A nanobody against the side of a four-helix bundle

The surface this nanobody covers is a helical patch on a bacterial four-helix bundle protein. It is rich in acidic side chains, with alanines and a few other residues set among them.

Target sequence: MQNDECGMQRGSMEQKRDILERTKAFALRIIRLYSALPQKTEAQVLGKQVLRSGTSVGAQLREGKRSRSDVEMISKTESALQELEETAYWLELLAESGIVKAELLADLQRETDELTAILVTSVKTLKSRKAK

Starting nanobody sequence: QVQLVETGGGLVQPGGSLRLSCTASGFTFSGRYMHWVRQAPGKGLEWLSSISRFGALISYADSVKGRFTISRDNAKNTLYLQMNSLQPDDTAVYFCARGFSLGPSLNFAYWGQGTQVTVSS

Computed backbone of the complex, before any changes:
Amino acid sequence: MQNDECGMQRGSMEQKRDILERTKAFALRIIRLYSALPQKTEAQVLGKQVLRSGTSVGAQLREGKRSRSDVEMISKTESALQELEETAYWLELLAESGIVKAELLADLQRETDELTAILVTSVKTLKSRKAK
Amino acid sequence: QVQLVETGGGLVQPGGSLRLSCTASGFTFSGRYMHWVRQAPGKGLEWLSSISRFGALISYADSVKGRFTISRDNAKNTLYLQMNSLQPDDTAVYFCARGFSLGPSLNFAYWGQGTQVTVSS
């Protein structure tokens, strides 16, 4: 019988990626977006908002992990989810205002959706442990 | 003007399949979670399924899990519900709704007019 240990699902390995590294990569992409924005006032105001919210996601998670408390980890993960929702809104405004072409934001918007899904699942898992 | 228009309903026999569509306009479709809800004759609203902005997170009510599949095509501003193994109890008016979070919730500000699905011999 043949076990394909080298053929472990790529999706399974990707699903186990360190969320702290993934949210850091997300933050760096947000920083690059900000650096590329036009200098005019509305772009800079919206850009600073998305810069703050987008970089805060990983920061919240790192605070939660440091606490070693499930209660605090739930709280920080829920805060990170709020930051992702805010980030989604600022990205939507940048696209709909025409400040950034929508196609240039699509990958970042998709990553925002994927990070949200991961963190929702994390909160559900943590809450079911606590409910016992 | 926010508009949600459902199509694809009809009469099917038990065990049959239908695919519902919901065409959206007047808002950024990819910026919203989308939902399917139904109302059977003489009954209240029942949440069925939700899908996140790009489909990374999907949920289903237990009553339809395994039989119904929600999906979306953001390029076409269209939400879908593939319904398989239909039973007489699935007879209802089916609505799409727009929201900001995953269900199950019925607190939506914008709904379509609905499409009738009838499952009968």
């Amino acid at each position: 019988m043949q076990n394909d240990e080298c053929g472990m699902q790529r999706g399974s390995m990707e699903q186990k990626r360190d969320i702290l590294e993934r949210t850091k990569a997300f933050a760096l992409r947000i920083i690059r977006l900000y650096s590329a924005l036009p200098q005019k006032t509305e772009a800079q105001v919206l850009g600073k908002q998305v810069l703050r919210s987008g970089t805060s996601v990983g920061a919240q998670l790192r605070e939660g992990k440091r606490s070693r408390s499930d209660v605090e980890m739930i709280s920080k993960t829920e805060s990170a989810l709020q930051e992702l929702e805010e980030t989604a809104y600022w990205l939507e405004l940048l696209a709909e205002s025409g400040i950034v072409k929508a196609e240039l934001l699509a990958d970042l918007q998709r990553e925002t959706d994927e990070l949200t899904a991961i963190l929702v699942t994390s909160v559900k898992t943590l809450k079911s442990r606590k409910a016992k | 003007q926010v508009q949600l228009v459902e199509t694809g309903g009809g009469l099917v026999q038990p065990g049959g399949s239908l695919r519902l569509s919901c065409t959206a306009s007047g808002f950024t479709f990819s910026g919203r979670y989308m939902h399917w809800v139904r109302q059977a004759p003489g009954k209240g609203l029942e949440w069925l399924s939700s899908i996140s902005r790009f489909g990374a997170l999907i949920s289903y009510a237990d009553s339809v899990k395994g039989r119904f599949t929600i999906s979306r095509d953001n390029a076409k501003n269209t939400l879908y519900l593939q319904m398989n193994s239909l039973q007489p109890d699935d007879t209802a008016v089916y609505f799409c709704a727009r929201g900001f979070s995953l269900g199950p919730s019925l607190n939506f500000a914008y709904w379509g007019q609905g499409t009738q699905v009838t499952v009968s011999s």

Residues are numbered sequentially along each chain, not by an antibody scheme. The nanobody's first binding loop, CDR1, meets target Glu92 and Glu96, while CDR2 lies along the helix from target Gln109 to Val120 and reaches over to Glu85. Every structure and outcome here is computed, and none is measured. Each step swaps nanobody residues in the reference, the best design so far, beginning with the starting sequence.

What happens with asparagine in place of both Arg32 and Phe54, and tyrosine in place of Phe100? Arg32 forms a salt bridge with target Glu92, Phe54 rests against target Gln109, Arg110 and Asp113, and Phe100 in CDR3 grazes target Glu85.

Prediction: A large loss, with no reliable placement of the nanobody. Giving up a charge pair and an aromatic contact together is a plausible cause, though no single swap can be blamed.

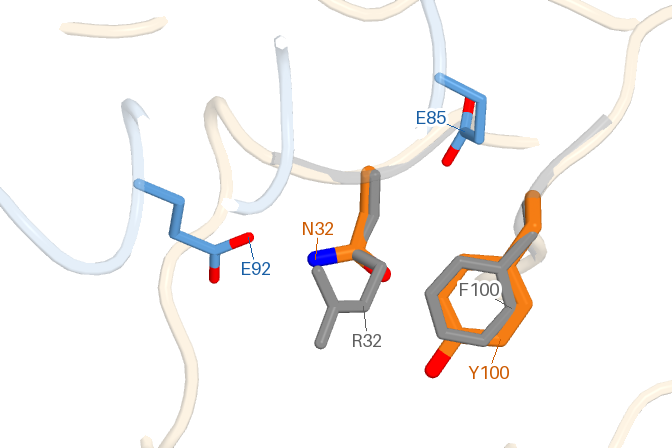
Tyrosine in place of Phe100 and asparagine in place of Arg32, overlaid on the reference pose, with old side chains gray, new ones orange, and target Glu85 and Glu92 blue. Each close-up shows one of several predicted models, with close polar atoms joined by dashes; the discussion ignores those that don't recur across predictions.

What about histidine in place of Phe54, with phenylalanine in place of both Ala56 and Leu102? Phe54 and Ala56 each make a backbone hydrogen bond to target Asp113, and Ala56 also sits against that residue and Glu114. Leu102 has no lasting contact.

Prediction: This variant is predicted to bind far worse, and its position is uncertain. The smaller, more polar histidine may cover the helix poorly, but its effect is not isolated.

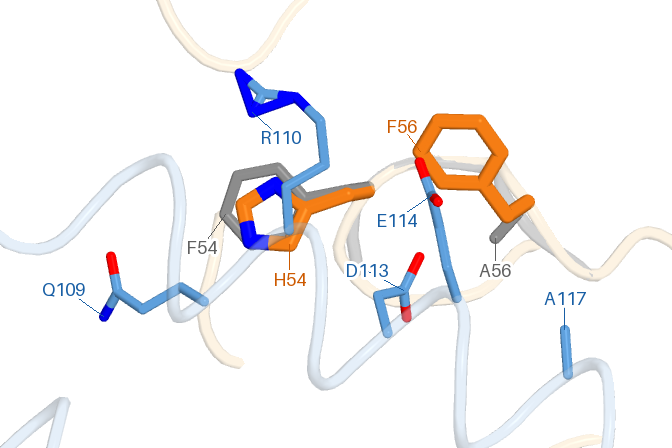
Phenylalanine in place of Ala56 and histidine in place of Phe54, overlaid on the reference pose near target Gln109, Arg110, Asp113 and Glu114.

How does leucine in place of Ala56 fare alone, at that same spot beside target Asp113 and Glu114?

Prediction: The swap is computed to be strongly unfavorable. No dependable pose emerges to explain why, although leucine's branched shape may sit awkwardly against the helix.

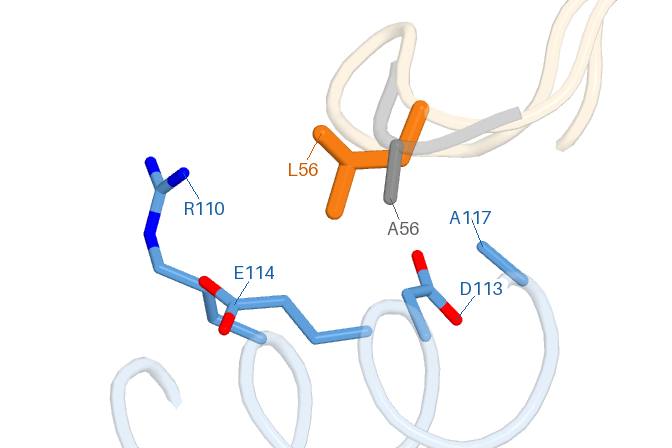
Leucine in place of Ala56, near target Arg110, Asp113, Glu114 and Ala117.

What does aspartate in place of Ser52 do? The serine hydrogen-bonds to target Asp113.

Prediction: It brings a large predicted loss and leaves the binding pose unresolved. A negative charge here probably repels target Asp113, the residue around which CDR2 gathers its backbone hydrogen bonds.

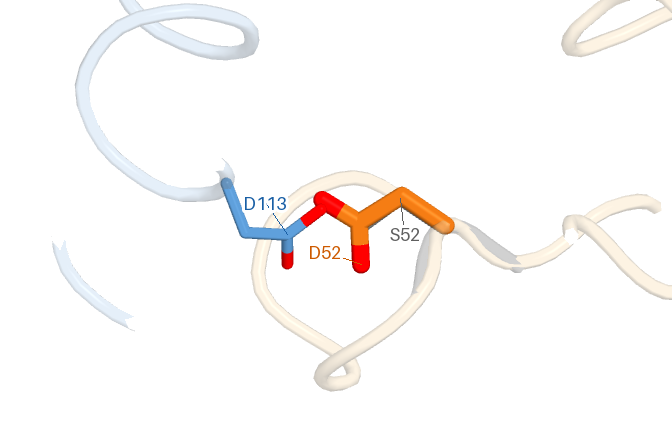
Aspartate in place of Ser52, overlaid on the reference pose beside target Asp113.

What follows from leucine in place of Thr28, a CDR1 residue that hydrogen-bonds to target Glu96?

Prediction: The design is predicted to bind better and becomes the reference. Leu28 lies against target Glu92 and Glu96, with a backbone hydrogen bond to the latter, and nanobody Phe54 now reaches target Ala106. Glutamate has a nonpolar stem below its charged tip, and leucine likely makes use of those stems.

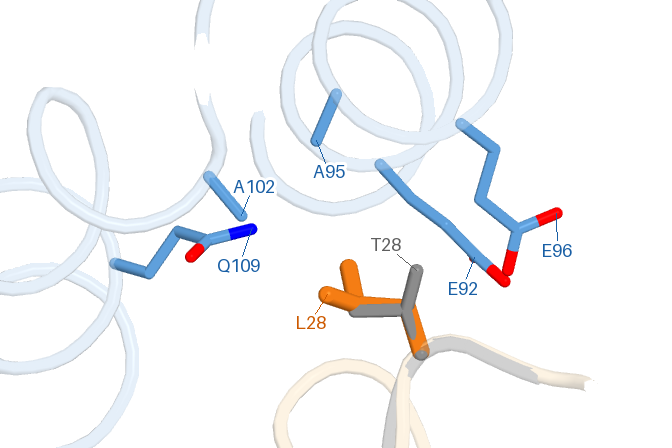
Leucine in place of Thr28, with the old binder overlaid on the new pose near target Glu92, Ala95 and Glu96.

What if there is aspartate in place of Arg32, the salt-bridge partner of target Glu92?

Prediction: Binding is expected to be worse, so arginine stays. Asp32 finds no stable partner, and nanobody Phe54 loses touch with target Ala106. Reversing the charge presumably trades attraction for repulsion on this acidic surface.

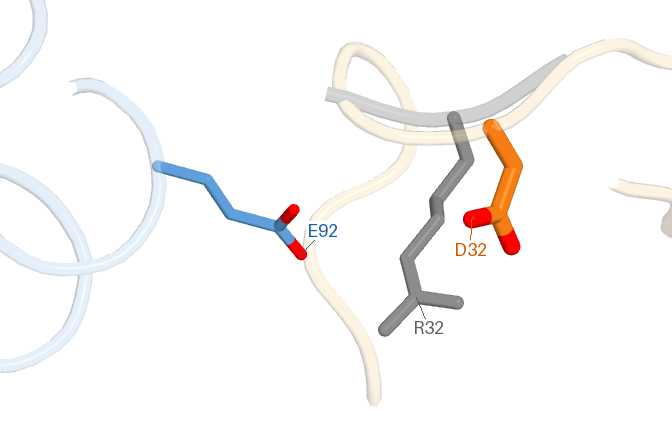
Aspartate in place of Arg32, near target Glu92.

How do threonine in place of Leu28, tyrosine in place of Phe54 and phenylalanine in place of Ala56 work together? On the target, Leu28 touches Glu92 and Glu96, Phe54 covers Ala106, Gln109, Arg110 and Asp113, and Ala56 meets Asp113 and Glu114.

Prediction: The combination is computed to be unfavorable. Tyr54 adds a hydrogen bond to target Gln109 but leaves Ala106, Phe56 extends to target Arg110, and Thr28 holds target Glu96 without Glu92. The lost packing may outweigh the additions.

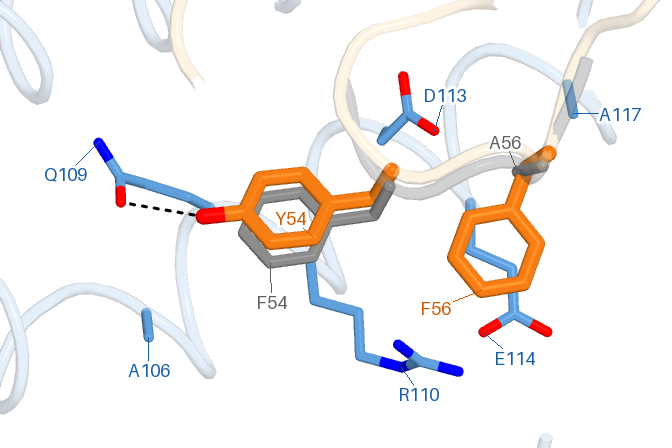
Tyrosine in place of Phe54 and phenylalanine in place of Ala56, near target Ala106, Gln109, Arg110, Asp113 and Glu114.

What comes of methionine in place of Leu57, which in the reference leans on target Ala117?

Prediction: A predicted gain, and Met57 joins Leu28 in the reference. The methionine touches target Thr116 as well as Ala117. Its longer, unbranched side chain probably follows the helix surface more easily.

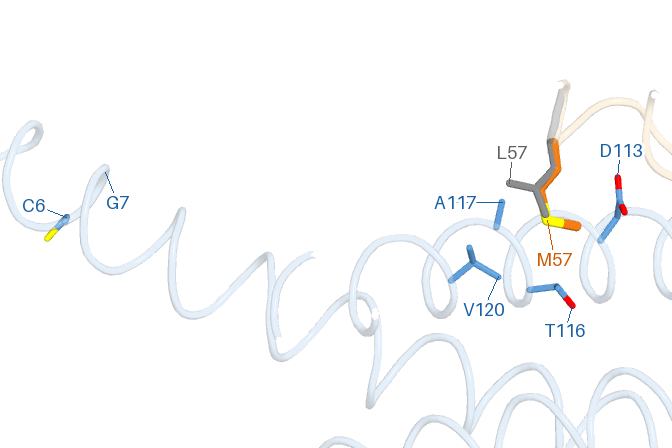
Methionine in place of Leu57, near target Asp113, Thr116, Ala117 and Val120.

What is the effect of threonine in place of Leu28, leucine in place of Met57 and glutamate in place of Asn107? Leu28 now contacts target Ala95 along with Glu92 and Glu96, Met57 covers target Thr116 and Ala117, and Asn107 has no regular partner.

Prediction: The variant is expected to bind much worse. Thr28 retains only target Glu96, Leu57 touches target Ala117 and Val120 but not Thr116, and nanobody Phe54 slips off target Ala106. Undoing both earlier gains is the likely cause.

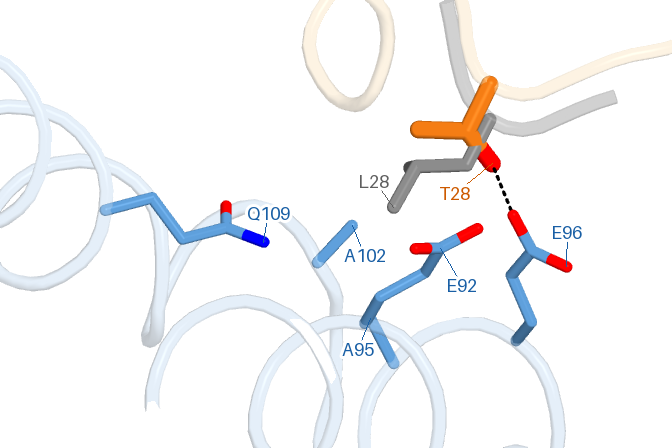
Threonine in place of Leu28, one of this step's swaps, near target Glu92, Ala95 and Glu96.

And what of threonine in place of Leu28 by itself, where the leucine spans target Glu92, Ala95 and Glu96?

Prediction: This swap alone gives a large predicted loss. Thr28 touches and hydrogen-bonds to target Glu96 but gives up Glu92 and Ala95. Broad nonpolar coverage appears to be worth more here than a hydroxyl group.

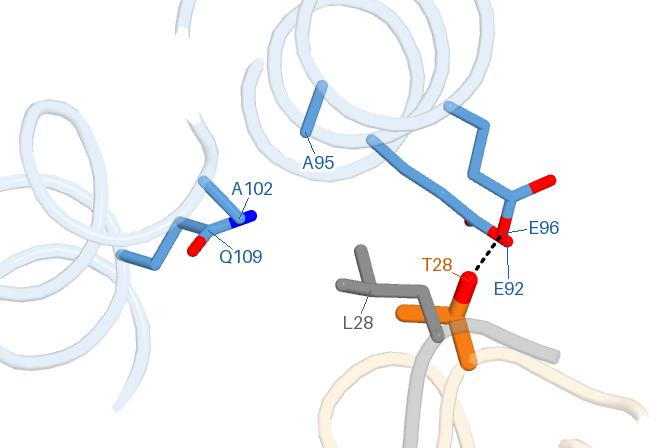
Threonine in place of Leu28 as a single swap, near target Glu92, Ala95 and Glu96.

What happens with tyrosine in place of Ser30, methionine in place of Phe54 and glutamine in place of Met57? Ser30 only brushes target Gln109, Phe54 lies along the target helix from Ala106 to Asp113, and Met57 meets target Thr116 and Ala117.

Prediction: The set is computed to be highly unfavorable and yields no trustworthy pose. Losing the flat ring at 54 and making 57 polar could both weaken CDR2 packing, and the bulk at 30 may also matter.

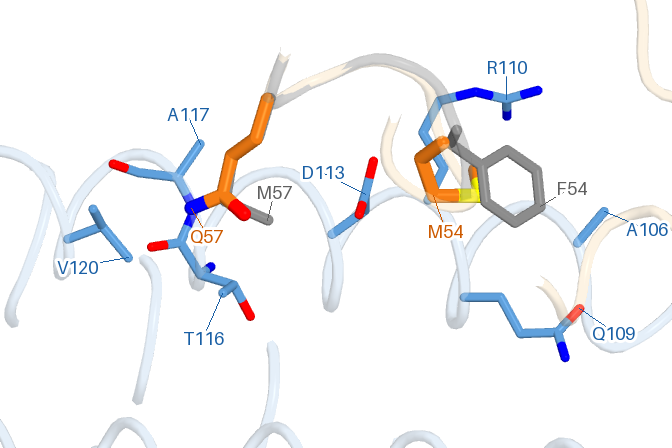
Methionine in place of Phe54 and glutamine in place of Met57, overlaid on the reference pose near target Gln109, Arg110, Asp113, Thr116 and Ala117.

How about arginine in place of Ser30, threonine in place of Arg53 and alanine in place of Gly55? Ser30 skims target Gln109, Arg53 forms a salt bridge with target Glu85, and Gly55 has a backbone hydrogen bond to target Asp113.

Prediction: Modelled binding is far worse, and the nanobody shifts. Arg30 hydrogen-bonds to target Gln109 and the Ala102 backbone while resting on Ala102 and Ala106. Thr53 bonds to target Asp113, and Ala55 keeps the backbone bond. These contacts apparently cannot offset the missing salt bridge or the altered fit.

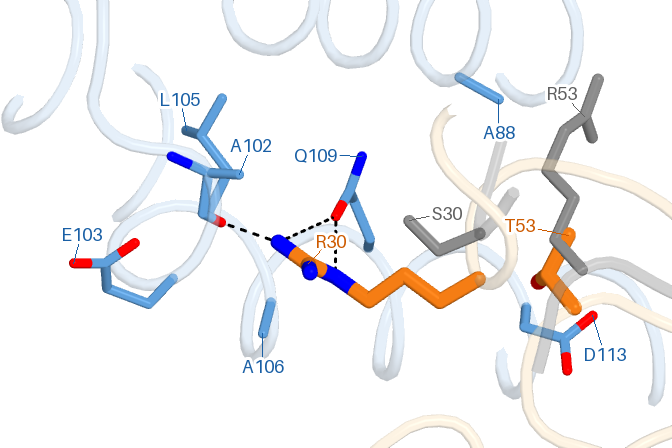
Arginine in place of Ser30 and threonine in place of Arg53, near target Ala102, Ala106, Gln109 and Asp113.

What does glutamate in place of Tyr33 do, where the tyrosine makes glancing contact with target Glu85?

Prediction: The predicted loss is large. Glu33 makes no persistent contact, and repulsion from target Glu85 is a reasonable explanation. The tyrosine ring may also help support the neighboring loops.

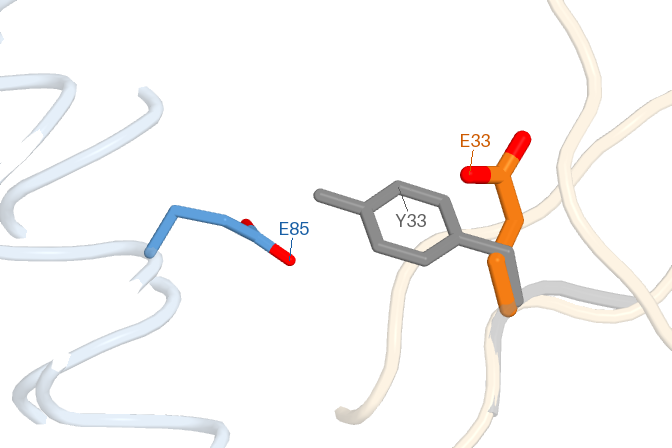
Glutamate in place of Tyr33, near target Glu85.

How does glutamate in place of Asn107 fare alone? This CDR3 asparagine has no sustained contact with the target.

Prediction: Computed binding is essentially unchanged, and the reference keeps Asn107. Glu107 also stays off the target, which probably explains why its charge is tolerated.

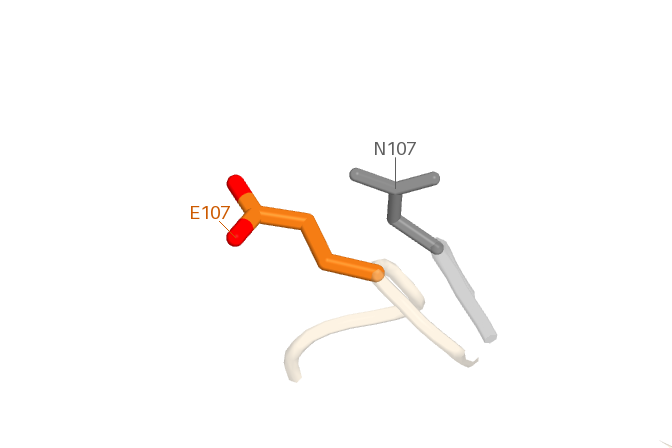
Glutamate in place of Asn107, with no target residue near enough to draw.

What comes of threonine in place of Ser30, with phenylalanine in place of both Ala56 and Leu102? Ser30 grazes target Gln109, Ala56 sits against target Asp113 and Glu114, and Leu102 has no consistent contact.

Prediction: This design is predicted to bind better, and all three swaps are kept. Phe56 preserves the alanine's contacts and adds target Arg110, while Thr30 still just grazes the target and Phe102 stays off it. Nanobody Tyr33 now rests against target Glu85 and hydrogen-bonds to it, though Phe54 leaves target Ala106. A flat ring suits arginine's side chain, so Phe56 may contribute, but it also appears in two losing combinations and is never tried alone.

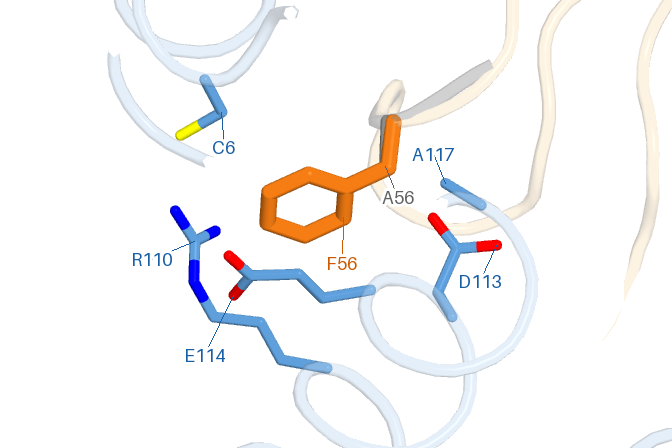
Phenylalanine in place of Ala56, with the old binder overlaid on the new pose near target Arg110, Asp113, Glu114 and Ala117.

That design, carrying Leu28, Thr30, Phe56, Met57 and Phe102, is the best overall. It is predicted to bind far better than the start, with a confidently modelled interface.

Final nanobody sequence: QVQLVETGGGLVQPGGSLRLSCTASGFLFTGRYMHWVRQAPGKGLEWLSSISRFGFMISYADSVKGRFTISRDNAKNTLYLQMNSLQPDDTAVYFCARGFSFGPSLNFAYWGQGTQVTVSS

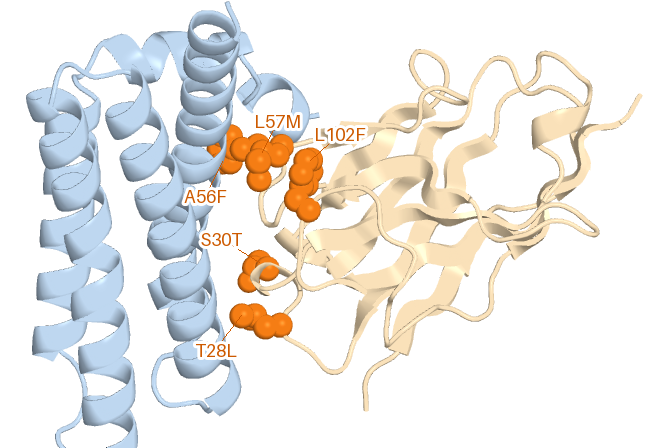
The final complex, with the target pale blue, the nanobody pale orange and side chains that differ from the start as orange spheres.

For this target, the predictions favor a polar core flanked by nonpolar packing. The nanobody's Ser52 and the backbone of residues 53 to 56 hydrogen-bond to target Asp113. Its Arg32 pairs with target Glu92, and its Arg53 and Tyr33 engage target Glu85. On the flanks, single swaps support leucine at 28, across target Glu92, Ala95 and Glu96, and a flexible methionine at 57, which ends up over target Thr116, Ala117 and Val120. Phenylalanines at 54 and 56 cover the helix around target Arg110, though the evidence for them comes only from combinations.

The predictions argue against acidic side chains at nanobody positions 32, 33 and 52, each of which faces a target carboxylate, and against threonine at 28 or leucine at 56. Every combination that replaces Arg53 or Phe54 also gives a predicted loss, so keeping both is the cautious choice.